# Nanobody mutations against a DUF3037 domain-containing protein

The target is a DUF3037 domain-containing protein from Marinoscillum sp., and the binder is a 112-residue nanobody.

Target sequence: MQGYHLFEYATIRLIPRVERGELVNIGSILYCSGERFLECIFHWDDQRILTLFPDVDLALVKGYARSFELICEGSKSGGGIAGLTIAERFRWLTATRSTIIQGSPVHTGYTRDARTTLQKLHADLVKTNQ

Starting binder sequence: EVQLVESGGGLVQAGGSLRLSCVASGITIRGQLMAWYRQPPGNERDWVATIFGDQTLYADSVKGRFTVSRDNAKNTLYLQMNSLEPEDTATYYCWDYLRQIWGQGTLVTVSS

Computed backbone of the complex, before any changes:
């Protein structure tokens, strides 16, 4: 397939209490080795989150998400994280089973433009104004 | 008012073990990106271990000997150090990535 590259995608889920089995998608992460691409983005609908989870500490959730972004970016201040490849960072982030934020199962597909694909999947699967 | 306070350092013989604690106050550390660093005498601060959620990452020099963990109920980060070597002698610091704050440090001395 000319110009197409395999991507791996997951939603980023807020799961305040894993034992209850309730979650909401709050973000997206996409990895594409052929484009040397790894990015994550978040969508903050605070009213919806607090309606679903009235007791959640939203500042804590947003702090965790910011840490997720820092790892994804491979920040030089990142305590060994800068030594990981983008593939390793993707695996580390999507394998994390924190009780607050977790990745969905990883899905695959093909893309010619990883950033455009990330934005489209995020709009389709995470944004709630549809 | 935000503080990280390390404790548990001391003098130990090579081959011994210590557990360091880092108690956080004024913030919650549950799930947060945190790390342990160490500063050997006369040297720069070196990365030791990182924790984010349930995921951990270790410097090669400590892998298999050190374990980082977190107790959310006590708002405390731990570093279990086993099979200590004289080269592990350093002041150990915990670090909160998001808030860019260090603890005061706790000294570990490993004698041969």
């Amino acid at each position: 397939m000319q110009g197409y590259h395999l991507f791996e995608y997951a939603t980023i889920r807020l799961i305040p209490r894993v034992e209850r089995g309730e979650l909401v998608n709050i973000g997206s992460i996409l990895y594409c080795s052929g484009e040397r691409f790894l990015e994550c983005i978040f969508h903050w609908d605070d009213q919806r989150i607090l309606t679903l989870f009235p007791d959640v500490d939203l500042a804590l959730v947003k702090g965790y998400a910011r840490s997720f972004e820092l790892i994804c970016e491979g920040s030089k201040s990142g305590g060994g994280i800068a030594g990981l490849t983008i593939a390793e960072r993707f695996r580390w982030l999507t394998a994390t089973r924190s009780t607050i934020i977790q990745g969905s199962p990883v899905h695959t597909g093909y893309t010619r433009d990883a950033r455009t694909t990330l934005q489209k999947l995020h709009a389709d699967l995470v944004k709630t104004n549809q | 008012e935000v503080q990280l306070v390390e404790s548990g350092g001391g003098l130990v013989q090579a081959g011994g073990s210590l557990r360091l604690s880092c108690v956080a106050s004024g913030i919650t550390i549950r799930g947060q990106l945190m790390a342990w660093y160490r500063q050997p005498p006369g040297n720069e601060r070196d990365w030791v271990a990182t924790i984010f959620g349930d995921q951990t990452l270790y410097a090669d020099s400590v892998k298999g000997r050190f374990t980082v963990s977190r107790d959310n109920a006590k708002n405390t980060l731990y570093l279990q150090m086993n099979s200590l070597e004289p080269e592990d002698t350093a002041t150990y610091y915990c670090w909160d990535y998001l808030r860019q704050i260090w603890g005061q440090g706790t000294l570990v001395t490993v004698s041969s």

The site spans helical target residues from Leu60 to Trp92, a glycine-rich stretch at Gly78 to Gly80, and a loop that includes Arg97, Thr99 and Ile100. The starting binder reaches it with all three CDR loops and framework residue Trp47. Numbering is sequential along each chain and follows no antibody scheme. All structures are models, and every binding outcome is a prediction from the modeled interface, not a measurement.

## Q32A

The Q32A mutation is predicted to spare affinity for the target. In CDR1, Gln32 only grazes target Leu60, Tyr64 and Ser67, and alanine retains just a faint contact with Tyr64. The glutamine side chain appears to contribute little here. The starting design is retained.

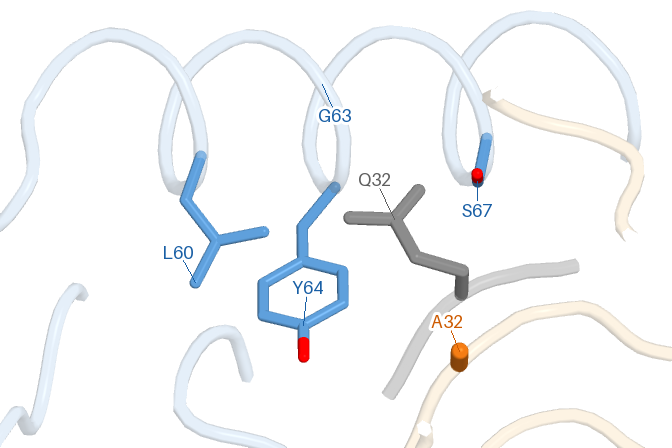
Q32A near target Leu60, Gly63, Tyr64 and Ser67, with the old side chain gray, the new one orange and target residues blue. Throughout, dashed lines are the polar contacts of just the one model drawn; some don't hold up in repeat predictions, and the text doesn't count them.

## Q32Y

Q32Y in the binder leaves predicted binding about as it is. Tyrosine lies against target Leu60, Gly63 and Tyr64 and hydrogen-bonds to the Leu60 backbone, while binder Leu33 loses target Ser67. The added contacts bring no net benefit, so Gln32 stays.

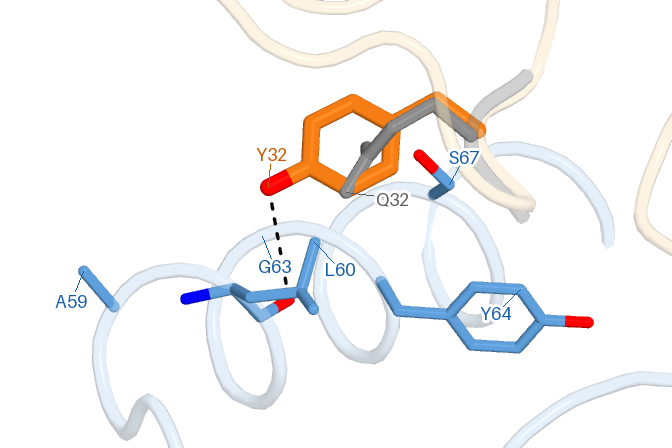
Q32Y with target Ala59, Leu60, Gly63, Tyr64 and Ser67.

## L33I and L57I

The L33I/L57I variant loses much of its predicted affinity and cannot be placed reliably on the target. In the starting design, CDR1 Leu33 meets target Ser67, Ile71 and Ile81, and CDR2 Leu57 meets Gly80, Ile81 and Leu84. Isoleucine is similarly hydrophobic but branches closer to the backbone, so shape may be the difficulty at either position.

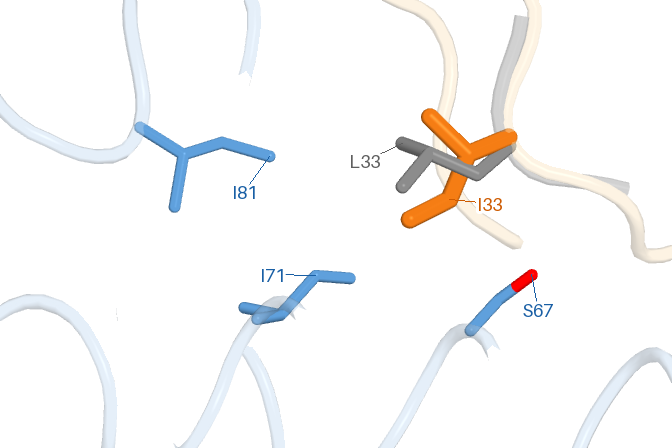
L33I overlaid on the earlier design's pose, with target Ser67, Ile71 and Ile81.

## Y97E

With Y97E, the binder likely ranks above the best design so far. In CDR3, Tyr97 rests against target Ser77 and Gly78 and hydrogen-bonds to the backbone of Gly78 and Gly79. Glutamate gives these up and contacts target Leu70. Elsewhere, binder Arg30 and Gln32 engage target Leu60, and Thr50 settles against Gly79, although Leu33 loses Ser67 and Ile81. The benefit may come from this resettling, since no salt bridge appears. Y97E is carried forward.

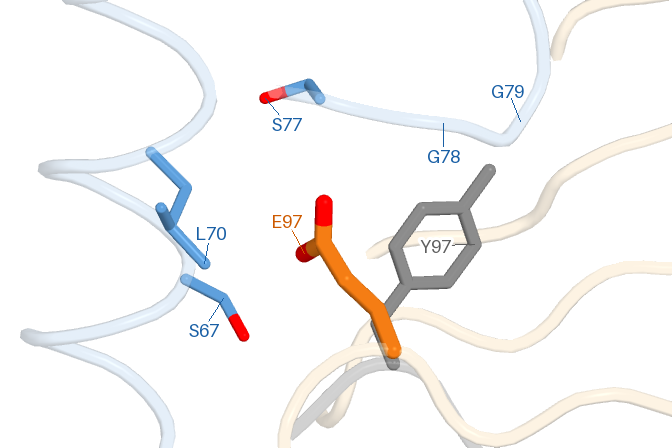
Y97E with target Ser67, Leu70, Ser77, Gly78 and Gly79.

## F52L

Predicted binding deteriorates sharply after F52L. In CDR2, Phe52 occupies a largely hydrophobic patch formed by target Tyr64, Ser67, Phe68, Ile71, Trp92 and Leu93. The smaller leucine reaches only Trp92 and Thr99, and binder Arg30 and Gln32 release target Leu60. Reduced filling of the patch, with nothing sufficient to offset it, probably explains the loss.

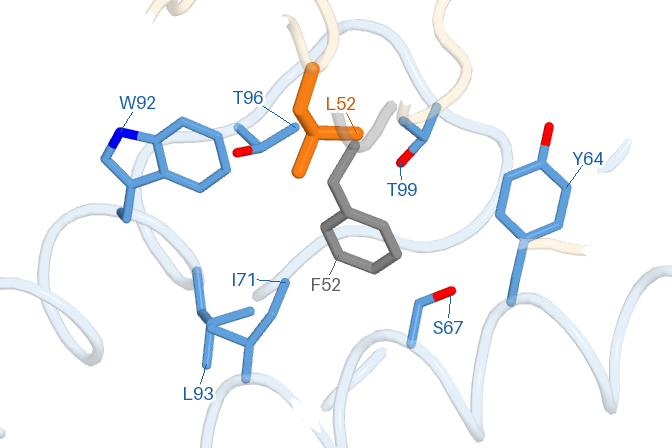
F52L with target Tyr64, Ser67, Ile71, Trp92, Leu93, Thr96 and Thr99.

## L33F and F52L

The L33F and F52L mutations severely compromise predicted affinity, and the modeled placement is uncertain. Binder Leu33 and Phe52 both contact target Ile71, but moving the aromatic ring from position 52 to 33 does not restore the interface. F52L is already costly alone, so the effect of L33F is unresolved.

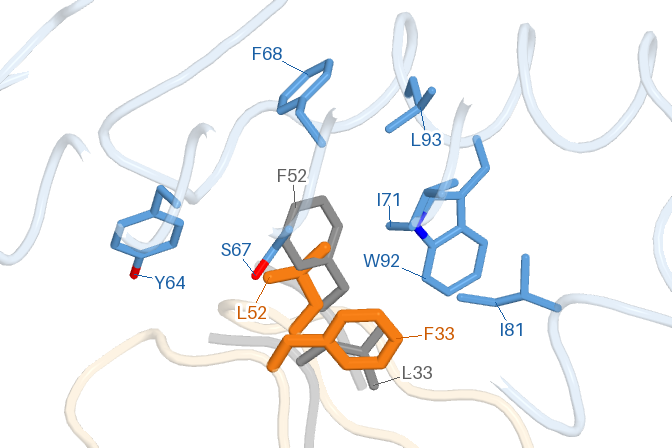
F52L and L33F with target Tyr64, Ser67, Phe68, Ile71, Ile81, Trp92 and Leu93.

## G53W and D54Q

G53W with D54Q in the binder weakens predicted binding. Where CDR2 Gly53 makes only marginal contact, tryptophan lies against target Tyr64, Thr99 and Ile100. However, Asp54 contacts target Thr96 and Arg97 and hydrogen-bonds to the Arg97 backbone, whereas glutamine merely brushes that loop. Binder Phe52 also loses target Tyr64. These losses may outweigh the new nonpolar contact, though the two mutations cannot be separated.

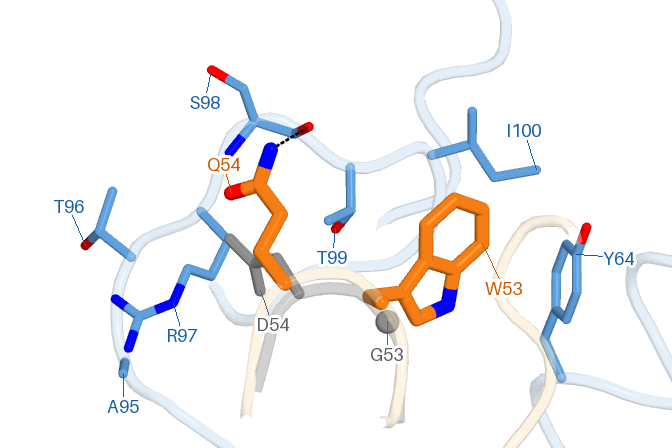
G53W and D54Q with target Tyr64 and the stretch from Ala95 to Ile100.

## G53R and T56G

The G53R/T56G variant is predicted to lose affinity heavily, and its model is unreliable. Arginine puts a long, charged side chain at a position close to target Tyr64 and Arg97. Binder Thr56 hydrogen-bonds to target Trp92 through its backbone, which glycine could make more flexible. Either change could unsettle CDR2.

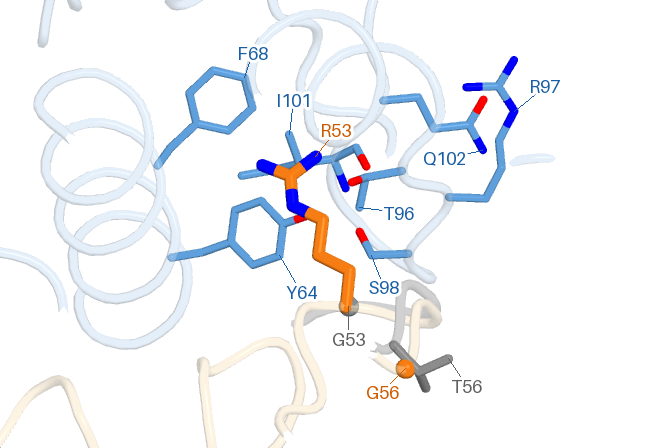
G53R and T56G superimposed on the earlier design's pose, with target Tyr64, Phe68, Thr96, Arg97, Ser98, Ile101 and Gln102.

## Q55T

With Q55T, the binder likely ranks far below the best design so far, and no dependable binding geometry emerges. In CDR2, Gln55 hydrogen-bonds to the backbone of target Trp92 and lies along Trp92, Ala95 and Thr96. Threonine is also polar, but is probably too short to do the same.

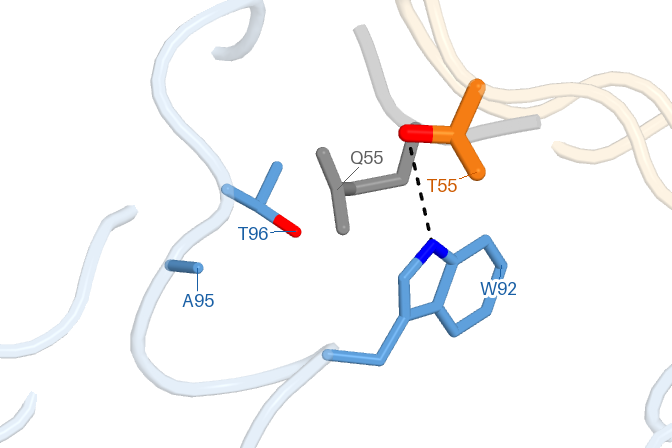
Q55T with target Trp92, Ala95 and Thr96.

## L57Y and W95N

Predicted binding falls steeply after L57Y and W95N, and the complex is poorly defined. Binder Leu57 sits against target Gly80 and Leu84, and CDR3 Trp95 covers target Gly78. Tyrosine may crowd the first spot, while asparagine removes a broad aromatic surface from the second. Their separate costs are unknown.

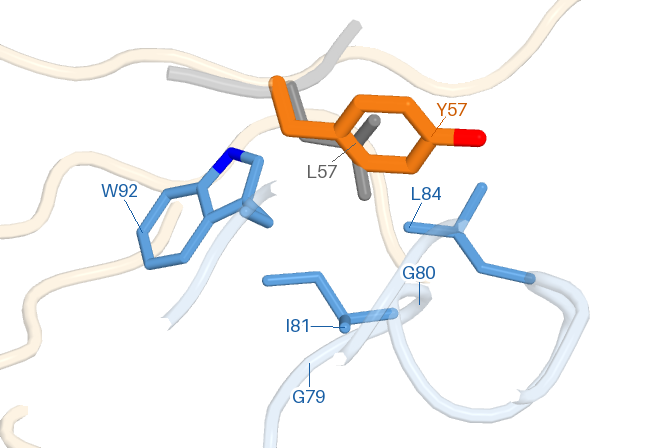
L57Y with target Gly79, Gly80, Ile81, Leu84 and Trp92.

## L57A

The L57A mutation compromises predicted affinity. Alanine contacts target Ile81 and Trp92 in place of leucine's Gly80 and Leu84. The binder's Tyr37 shifts its hydrogen bond from the backbone of target Gly79 to that of Gly80, and its Arg30 and Gln32 move from target Leu60 to Tyr64. Leucine's bulk may help set how the binder sits.

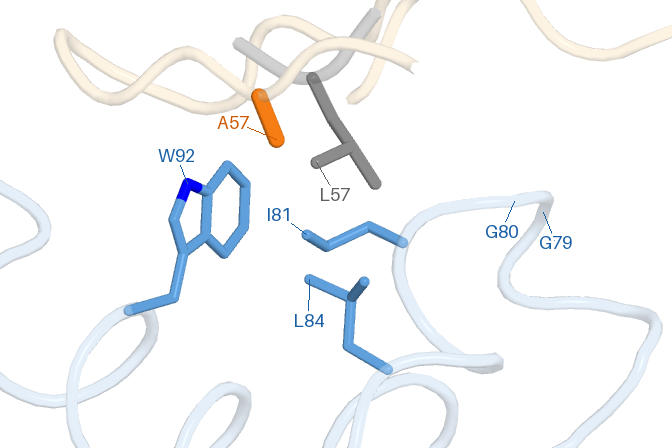
L57A with target Gly79, Gly80, Ile81, Leu84 and Trp92.

## F52M

F52M in the binder greatly weakens predicted binding. Methionine keeps target Ile71 and Trp92 but misses Tyr64, Ser67, Phe68 and Leu93, and binder Arg30 and Gln32 again lose target Leu60. A flexible hydrophobic chain alone seems a poor substitute for the flat ring.

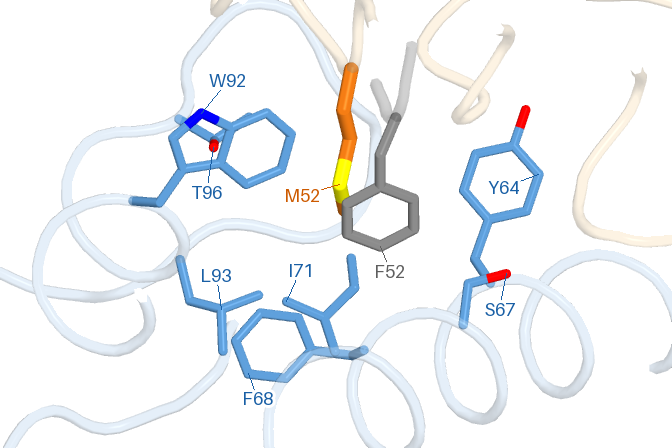
F52M with target Tyr64, Ser67, Phe68, Ile71, Trp92, Leu93 and Thr96.

## F52P

The F52P variant loses a large part of its predicted affinity and has no trustworthy placement. Proline cannot span the patch between target Tyr64 and Trp92 as phenylalanine does, and its constrained backbone may distort CDR2.

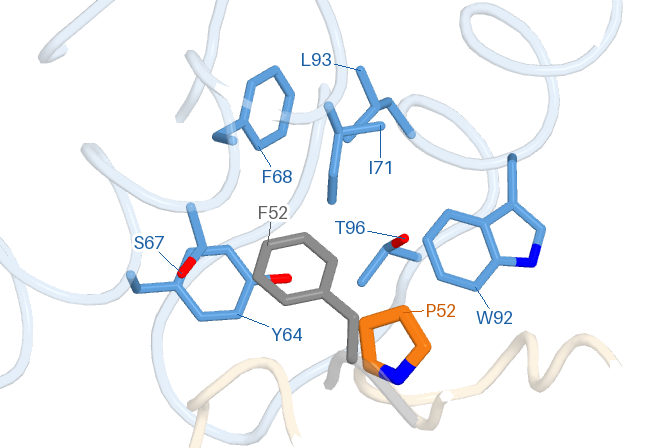
F52P overlaid on the earlier design's pose, with target Tyr64, Ser67, Phe68, Ile71, Trp92, Leu93 and Thr96.

## L57Y and L98D

With L57Y and L98D, the binder likely ranks far below the best design so far, and its orientation is uncertain. CDR3 Leu98 rests against target Gly63 and Arg66. Aspartate could in principle pair with that arginine, but it sacrifices nonpolar contact. Tyr57 is again present, so the loss cannot be assigned to L98D.

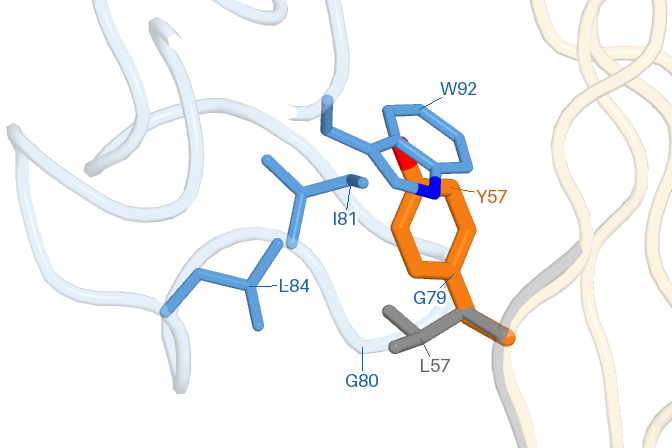
L57Y superimposed on the earlier design's pose, with target Gly79, Gly80, Ile81, Leu84 and Trp92.

## L33F and L57F

Predicted binding deteriorates markedly after L33F and L57F, with no convincing model of the complex. Rings replace the leucines that meet target Ile71, Gly80 and Leu84. Both positions stay hydrophobic, which suggests a problem of size or shape at one or both.

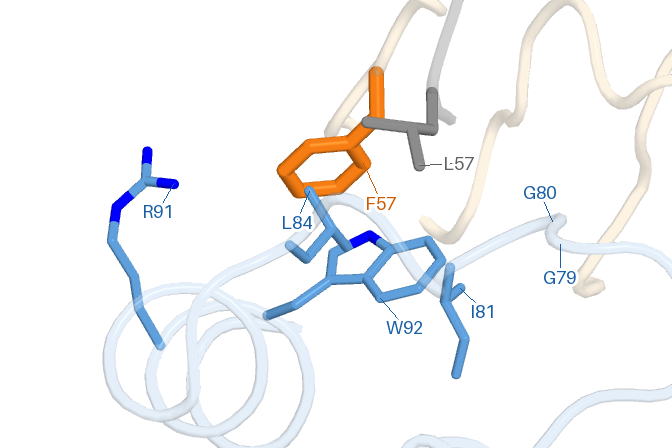
L57F with target Gly79, Gly80, Ile81, Leu84, Arg91 and Trp92.

## G31L and F52L

The G31L and F52L mutations together boost predicted affinity. In CDR1, Gly31 only skims target Tyr64, whereas leucine reaches target Ile100. Leu52 covers less than phenylalanine but holds target Tyr64 and Trp92. Binder Leu33 regains target Ser67, and Asp54 contacts Thr99 while losing its hydrogen bond to the Arg97 backbone.

F52L alone fares far worse on the same parent, so G31L makes the difference, plausibly by adding a hydrophobic anchor. Whether it would help alongside Phe52 is untested. Both mutations are carried forward.

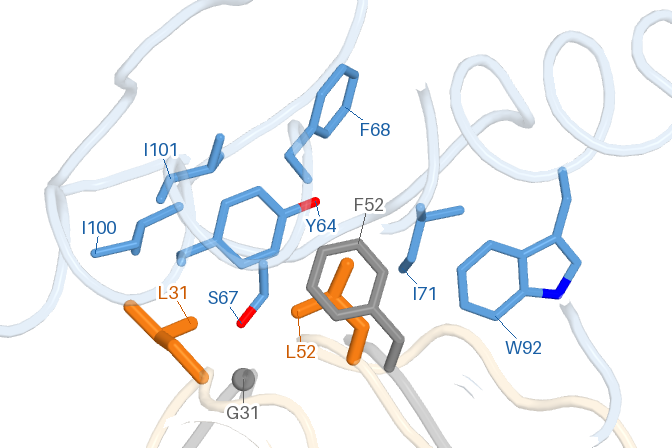
F52L and G31L with target Tyr64, Ser67, Phe68, Ile71, Trp92, Ile100 and Ile101.

## G53P

G53P in the binder strongly weakens predicted binding and leaves its placement in doubt. Gly53 makes only light contact with target Tyr64 and Thr99, so lost contacts explain little. Proline may forbid a CDR2 backbone conformation that glycine allows. Gly53 stays.

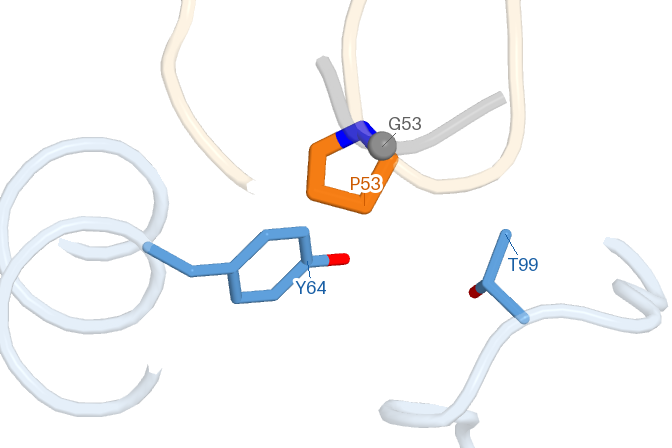
G53P overlaid on the earlier design's pose, with target Tyr64 and Thr99.

## Final design

The best design overall carries G31L, F52L and Y97E. It is predicted to bind far better than the starting design, and its interface is modeled with confidence.

Final binder sequence: EVQLVESGGGLVQAGGSLRLSCVASGITIRLQLMAWYRQPPGNERDWVATILGDQTLYADSVKGRFTVSRDNAKNTLYLQMNSLEPEDTATYYCWDELRQIWGQGTLVTVSS

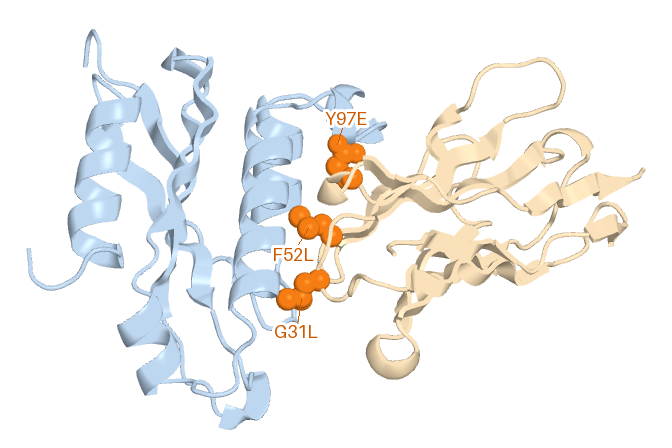
The final complex, with the target pale blue, the binder pale orange and side chains that differ from the start as orange spheres.

## What the target wants from a binder

The predictions favor hydrophobic side chains of well-matched size. Binder position 52 faces target Tyr64 and Trp92 and suits phenylalanine, or leucine when Leu31 also reaches target Ile100. Leu57 fits against target Ile81, Leu84 and Trp92, and Leu33 against Ser67 and Ile71. In the final model, binder Leu98 also covers target Gly63 and Arg66, and Trp47 covers Gly79 and Gly80.

Among polar residues, the predictions favor Gln55, which hydrogen-bonds to the backbone of target Trp92, and glutamate over tyrosine at position 97, where it hydrogen-bonds to target Ser77 in the final model. Position 32 appears permissive, accepting alanine or tyrosine in the starting design.

The models argue against proline at binder positions 52 or 53, threonine at 55, alanine at 57, and leucine or methionine as a lone change at 52. Isoleucine or aromatic residues at 33 and 57, and bulky residues at 53, also fare poorly, although they appear only in paired mutations.